# Shaping a minibinder against a PIN family toxin

The target was the PIN family toxin component of a toxin-antitoxin system from a Chloroflexota bacterium.

Target sequence: MKAVLDTNVLVSAFLRDKGKSAQILSQNSRFELLICEEIVAELTDVLNRPGIRRKETYLEHRVHEYLERLRASGTWVTIAEIENLIPHDPPDNTVLACAVEGGAKYLVSGNKHLLDLKQHRRVKIVTPAQFLEILKST

Starting minibinder, 71 residues: QFDDEDDLEDAIIALLIQTDDDELFLQALEAMERGRSRREYRQLYDYLEEELEGDSDRRRYRRRRRRRRRQ

The two are predicted to dock like this:
Amino acid sequence: MKAVLDTNVLVSAFLRDKGKSAQILSQNSRFELLICEEIVAELTDVLNRPGIRRKETYLEHRVHEYLERLRASGTWVTIAEIENLIPHDPPDNTVLACAVEGGAKYLVSGNKHLLDLKQHRRVKIVTPAQFLEILKST
Amino acid sequence: QFDDEDDLEDAIIALLIQTDDDELFLQALEAMERGRSRREYRQLYDYLEEELEGDSDRRRYRRRRRRRRRQ
């Protein structure tokens, strides 16, 4: 099945190698990861923040390798239209658009505003823990 | 949404991405690295949510300005 991982999940997987989000990426062969340039750009911006960069001597190399792996393993989605479902948080609308345009069954996120929607069109919005249960039960 | 500790971690990171405060981001990451309890993660989440709620309009304006000024 197809899934989008929100930027916060991708950031968490990089920073917390023993967390649920890292476990999801380690099981990438069990689902089709959808990505778009907008999510990758946001992920890149977050991982290059000064506070994060100061924690690692070779962080730029690790960030580059991480982004290259995502680009190589993901199925690319081009976003044509963005619905303004969440007017106060435009990045959330972009992630939803990626999921809808890509035909995702799941959008995995830690974002309360997205999770409170529960579902949009055919896209079910779930936490990392819920998505891991879905993968394990298959 | 009362999830396990790992879902709270991702929820905290989701809030931190929305802030301009790199020092708060670093402090929150350090707090999570110590292997805190679910109660402590909940307290951190509630603190961050309150901080971001009170600053939501200002934060949205700053993000738009920062993107334009990078040019």

The site combined nonpolar target residues (V11, V46, I52) with polar ones (N8, S12, S21, T127) and several positive side chains (R16, K20, R49, K55). The binder met it mainly through helices 1 and 2. All structures and outcomes here were computed rather than measured, and real binding may differ.

## The faces of helices 1 and 2

Trial 1 introduced E9R and A14S into helix 1 and was predicted to impair binding severely. Binder E9 had formed a salt bridge with target R16, while A14 had rested against target N8 and N111. The variant could not be placed reliably. Repulsion between the two arginines is a plausible cause, although the more polar serine may have contributed.

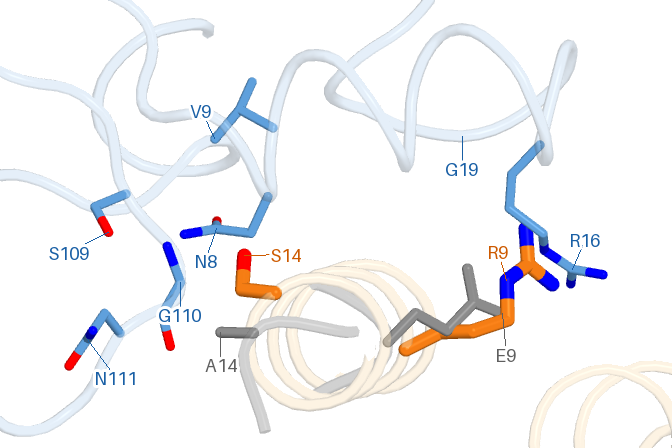
A14S and E9R are overlaid on the earlier pose near target N8, R16 and N111, with old side chains gray, new ones orange and target residues blue. Here and below, any dashes link polar atoms that lie close in one sampled model; the description keeps to bonds found in a majority of the models.

In trial 2, E9N with E33D was computed to be strongly unfavorable. N9 made no lasting contact, and the binder adopted a different pose. In helix 2, E33 had paired with target K55, whereas D33 engaged target N8 and R49 and lay near the like charge of target E42. Both original salt bridges were gone, but neither change could be blamed alone.

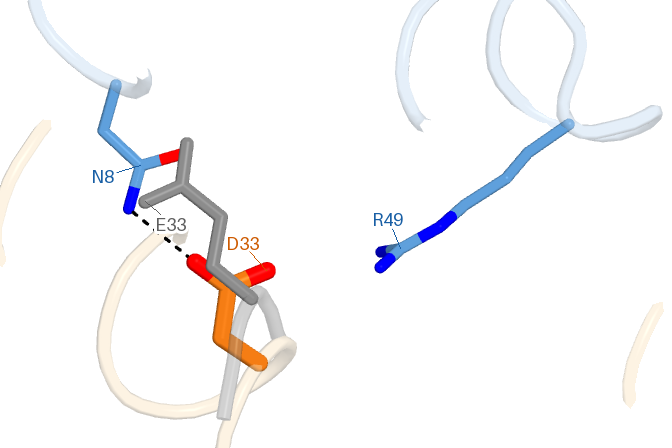
E33D is shown in the variant's pose beside target N8 and R49.

Trial 3 combined A11V and L29I, which were predicted to impair binding. Binder position 11 still only grazed target G110, and position 29 still lay against target L15. However, binder A14 lost its contact with target N111, suggesting that the beta-branched replacements altered how the helices sat.

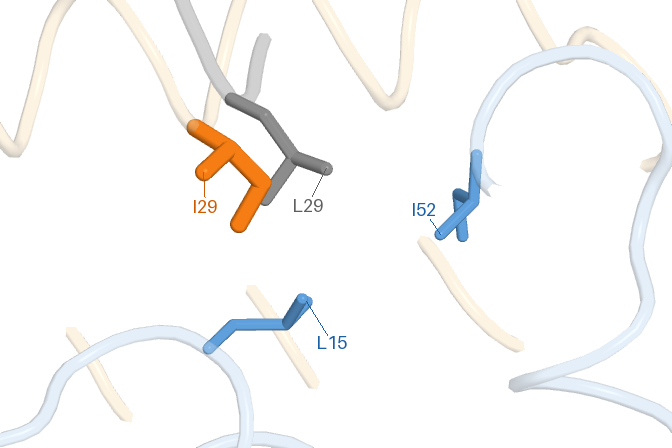
L29I appears with target L15 and I52.

The changes in trial 4, I17L and E30Q, were computed to be highly unfavorable. Binder I17 had nestled among target T7, N8, V11 and V46, with its backbone hydrogen-bonded to target R49, while E30 had no consistent partner. No dependable pose emerged. Leucine's different branching may have fitted that surface poorly, though it was not tested alone.

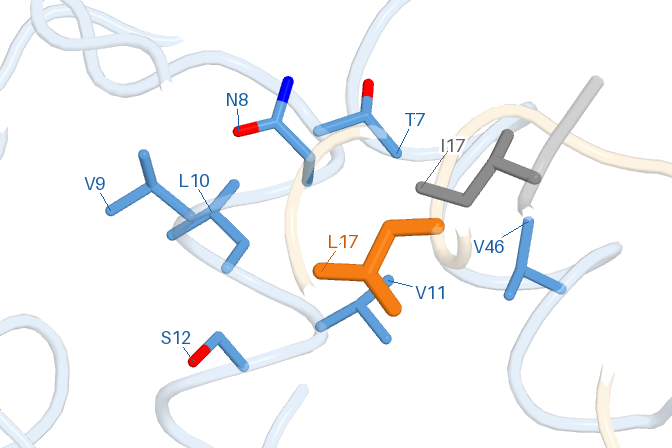
I17L is overlaid on the earlier pose among target T7, N8, V11 and V46.

## Helix 2 and the connecting loops

Trial 5 paired L26A with D55P and was predicted to improve binding. In helix 2, L26 had leaned on target K55, whereas the smaller A26 only brushed target P50 and G51. Binder D6 gained a hydrogen bond to the backbone of target K20, and E9 gained packing against target R16, although L29 left target L15. Binder loop position 55 had no stable contact before or after. Less bulk may have let the binder settle differently, or proline may have stiffened the loop. This variant became the current lead, carrying both changes forward.

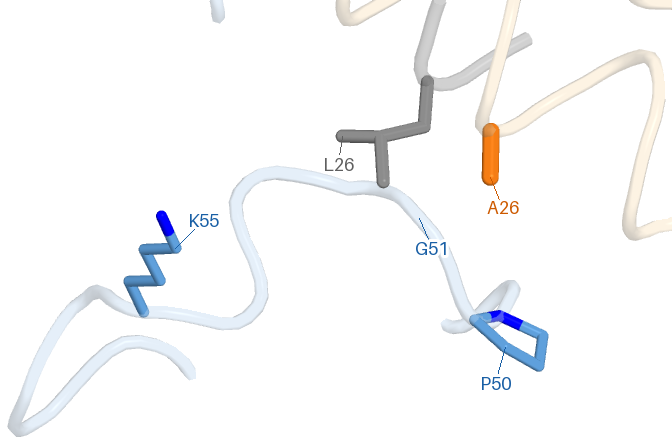
L26A is shown near target P50, G51 and K55.

For trial 6, T19S, E49I and R64M were together predicted to impair binding greatly. Binder position 19 kept its backbone hydrogen bond to target R49. Binder I49 lost a marginal contact with target K112, and M64 lost the salt bridge that R64 had made from helix 4 to target E42. That missing charge pair offers a possible explanation.

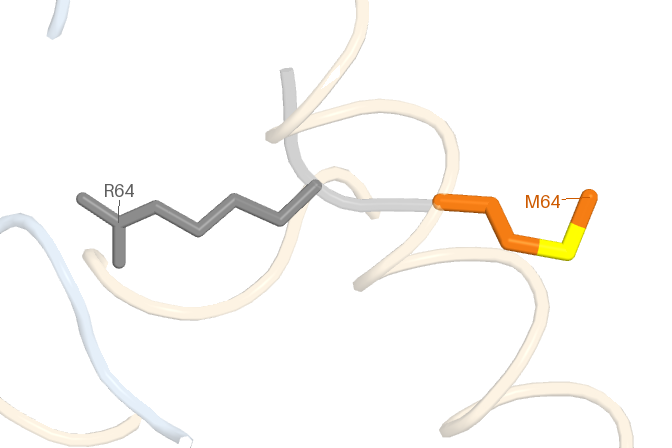
R64M is shown in the variant's pose, with no target residue close enough to draw.

## The N-terminal loop and helix 1

Trial 7, comprising D4P and E9K, was computed to be very unfavorable. Binder D4 had formed a salt bridge with target K20 and touched target A129, while E9 had paired with target R16. The variant's placement was uncertain. Removing both acids and adding a lysine probably made a poor match for this positive patch.

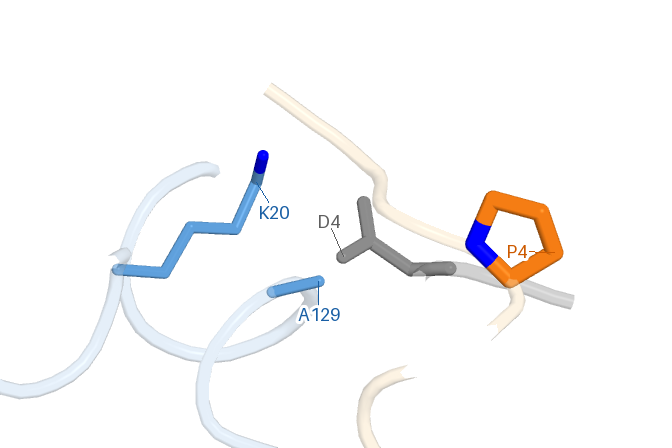
D4P is overlaid on the earlier pose beside target K20 and A129.

D4E, L16H and R67Q followed in trial 8 and were predicted to impair binding sharply. Binder L16 and R67 had only skimmed target R49 and D45, respectively, and D4E preserved the charge that had faced target K20. Even so, no convincing pose resulted. Glutamate's extra length may have mattered, but the contacts did not settle the cause.

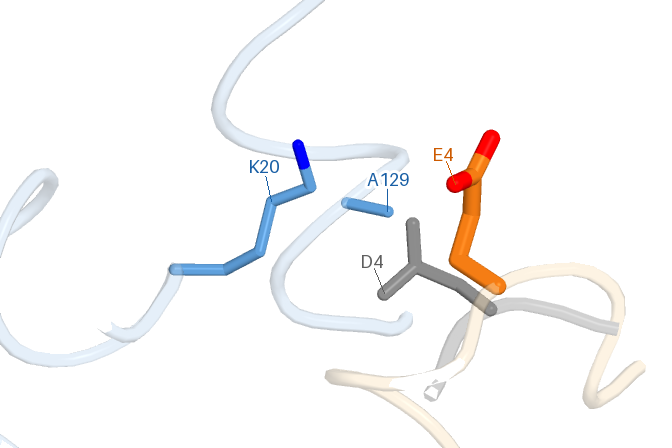
D4E appears next to target K20 and A129.

Trial 9 brought together D6A, A14Q and D20N, a set computed to be strongly unfavorable. Q14 retained its packing and added a hydrogen bond to target N8, while N20 lost a faint contact with target R49. A6 gave up all the aspartate's interactions with target G19 and K20. The pose shifted, and binder D4 also separated from target K20 and A129. Losing both salt bridges to that lysine probably outweighed the new hydrogen bond.

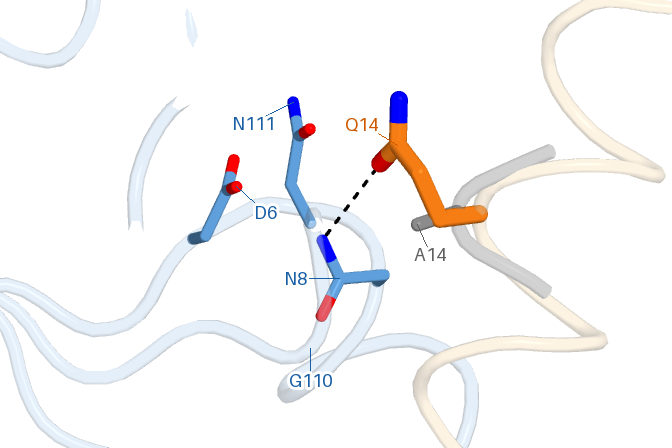
A14Q is shown with target N8, G110 and N111.

With F2Y, L29A and R59F, trial 10 was predicted to impair binding. Binder F2 had lain against target K112 and L115. Y2 kept the latter contact and hydrogen-bonded to the target backbone at G110 and K112. Meanwhile, A29 no longer reached target I52, binder E53 lost its hydrogen bond to target H113, and position 59 remained unengaged. The new polar contacts apparently failed to offset these losses.

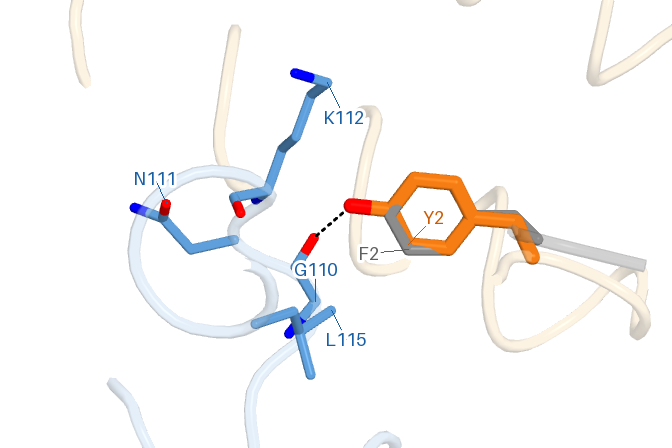
F2Y appears among target G110, K112 and L115.

## Around target R16 and K55

Trial 11 introduced E9I, E33D and R63Y and was computed to be favorable. I9 still packed against target R16, whose salt bridge passed to binder D6. Where E33 had made only glancing contacts, D33 paired with target K55. Position 63 had no persistent contact in either form. Isoleucine may have suited the nonpolar stretch of the arginine while a nearby acid met its charge. All three changes entered the current lead. E33D had also appeared in trial 2, so its setting evidently mattered.

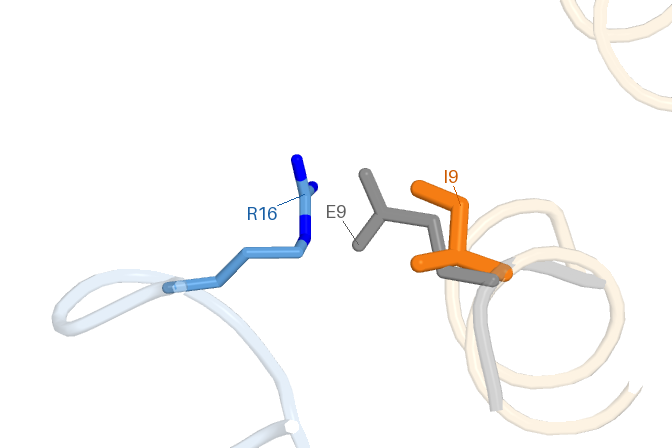
E9I is shown beside target R16.

In trial 12, I9D, D33V and R64Y were predicted to impair binding severely. In the current lead, I9 lay against target R16, D33 paired with target K55, and R64 touched target D89 while hydrogen-bonding to the backbone of target H88. The variant had no trustworthy pose. Restoring an acid at position 9 apparently could not compensate for removing the other two charges.

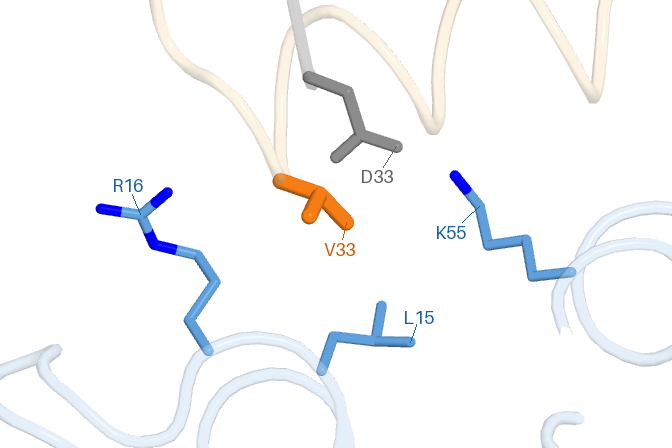
D33V is overlaid on the earlier pose near target L15, R16 and K55.

At the same positions, trial 13 tested I9W, D33E and R64F, which were computed to be highly unfavorable. W9 still contacted target R16, but E33 scarcely reached target K55, and F64 lost target H88 and D89. Although binder I17 gained a backbone hydrogen bond to target R49, D4 and D7 lost packing with target A129, as did I13 with target S12. Tryptophan's bulk may have nudged helix 1, compounding the other losses.

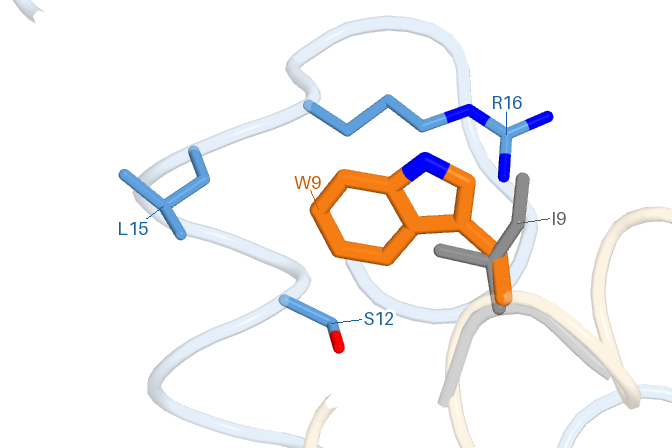
I9W appears with target S12, L15 and R16.

## The nonpolar center and its rim

Trial 14 combined I17Q, F25D and R64N and was predicted to impair binding greatly. Binder I17 had contacted target T7, N8 and V46, and F25 had covered target V46, R49, G51 and I52. No reliable placement was found. Polar replacements probably disrupted this shared nonpolar patch, though the loss of binder R64 may also have counted.

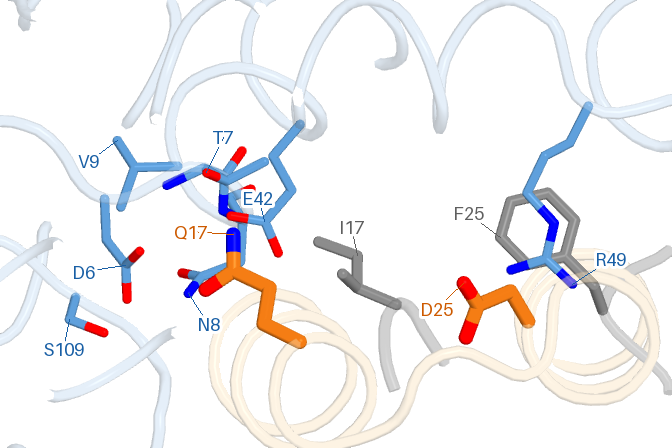
I17Q and F25D are overlaid on the earlier pose near target T7, N8, E42 and R49.

D4K and E30L, in trial 15, were computed to be very unfavorable. Binder D4 had paired with target K20, whereas E30 had merely grazed target R54. The variant's pose was unresolved, but repulsion between the new lysine and target K20 is a reasonable inference.

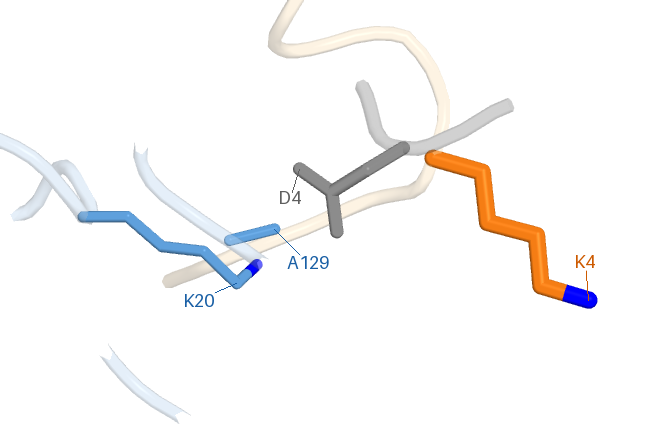
D4K is overlaid on the earlier pose beside target K20 and A129.

Trial 16 made the changes I17V and E30D, leaving predicted binding essentially unchanged. V17 kept its packing with target N8 and V46 but not T7, and D30 lost the marginal contact with target R54. Binder L16 gained a backbone hydrogen bond to target R49, while D6 lost packing with target G19. Valine, beta-branched like isoleucine, seemed to preserve enough of the fit. The current lead was retained.

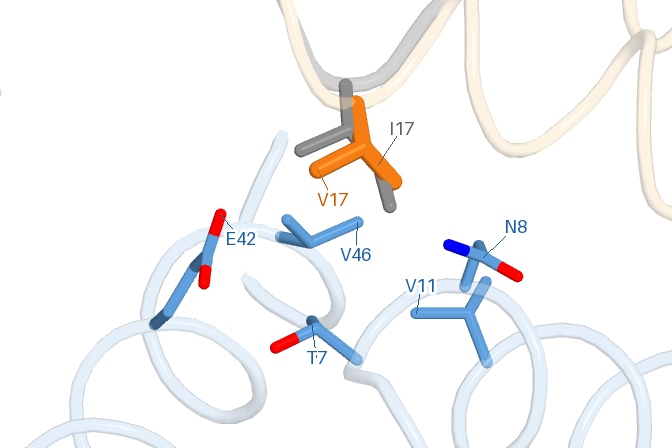
I17V is shown among target T7, N8, V11 and V46.

## The interface as a whole

The best design came from trial 11. It carried E9I, L26A, E33D, D55P and R63Y, and was predicted to bind far better than the starting design.

Final sequence: QFDDEDDLIDAIIALLIQTDDDELFAQALEAMDRGRSRREYRQLYDYLEEELEGPSDRRRYRYRRRRRRRQ

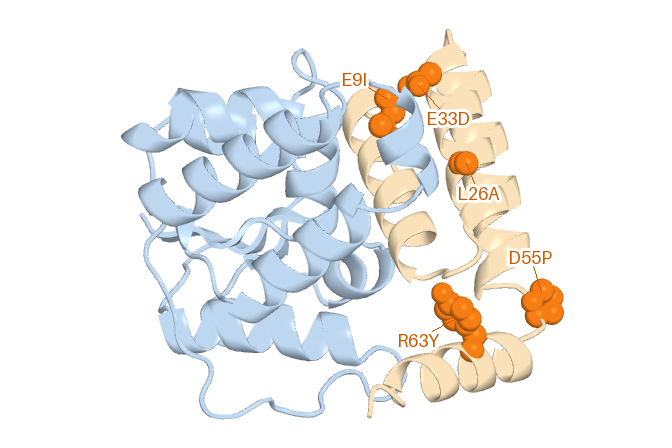
The final complex shows the target in pale blue and the binder in pale orange, with side chains that differ from the start as orange spheres.

The predictions favored a nonpolar center, with binder I13, A14 and I17 around target N8, and F25 and L29 against target I52. Position 17 accommodated isoleucine or valine. Around this center they favored acids facing positive target residues: binder D4 and D6 at target K20, D6 also at R16, D22 at R49, and D33 at K55. Binder D7 and D10, never varied, supplied hydrogen bonds to target T127 and to target S12 and S21, respectively. Packing by binder F2 and I9 and polar contacts from E53 and R64 completed the interface, alongside a small residue at position 26.

The predictions disfavored variants that put positive charges at binder positions 4 or 9, made positions 17 and 25 polar, or removed D6, L29 or R64. Because every trial combined changes, these preferences remain inferences about individual positions.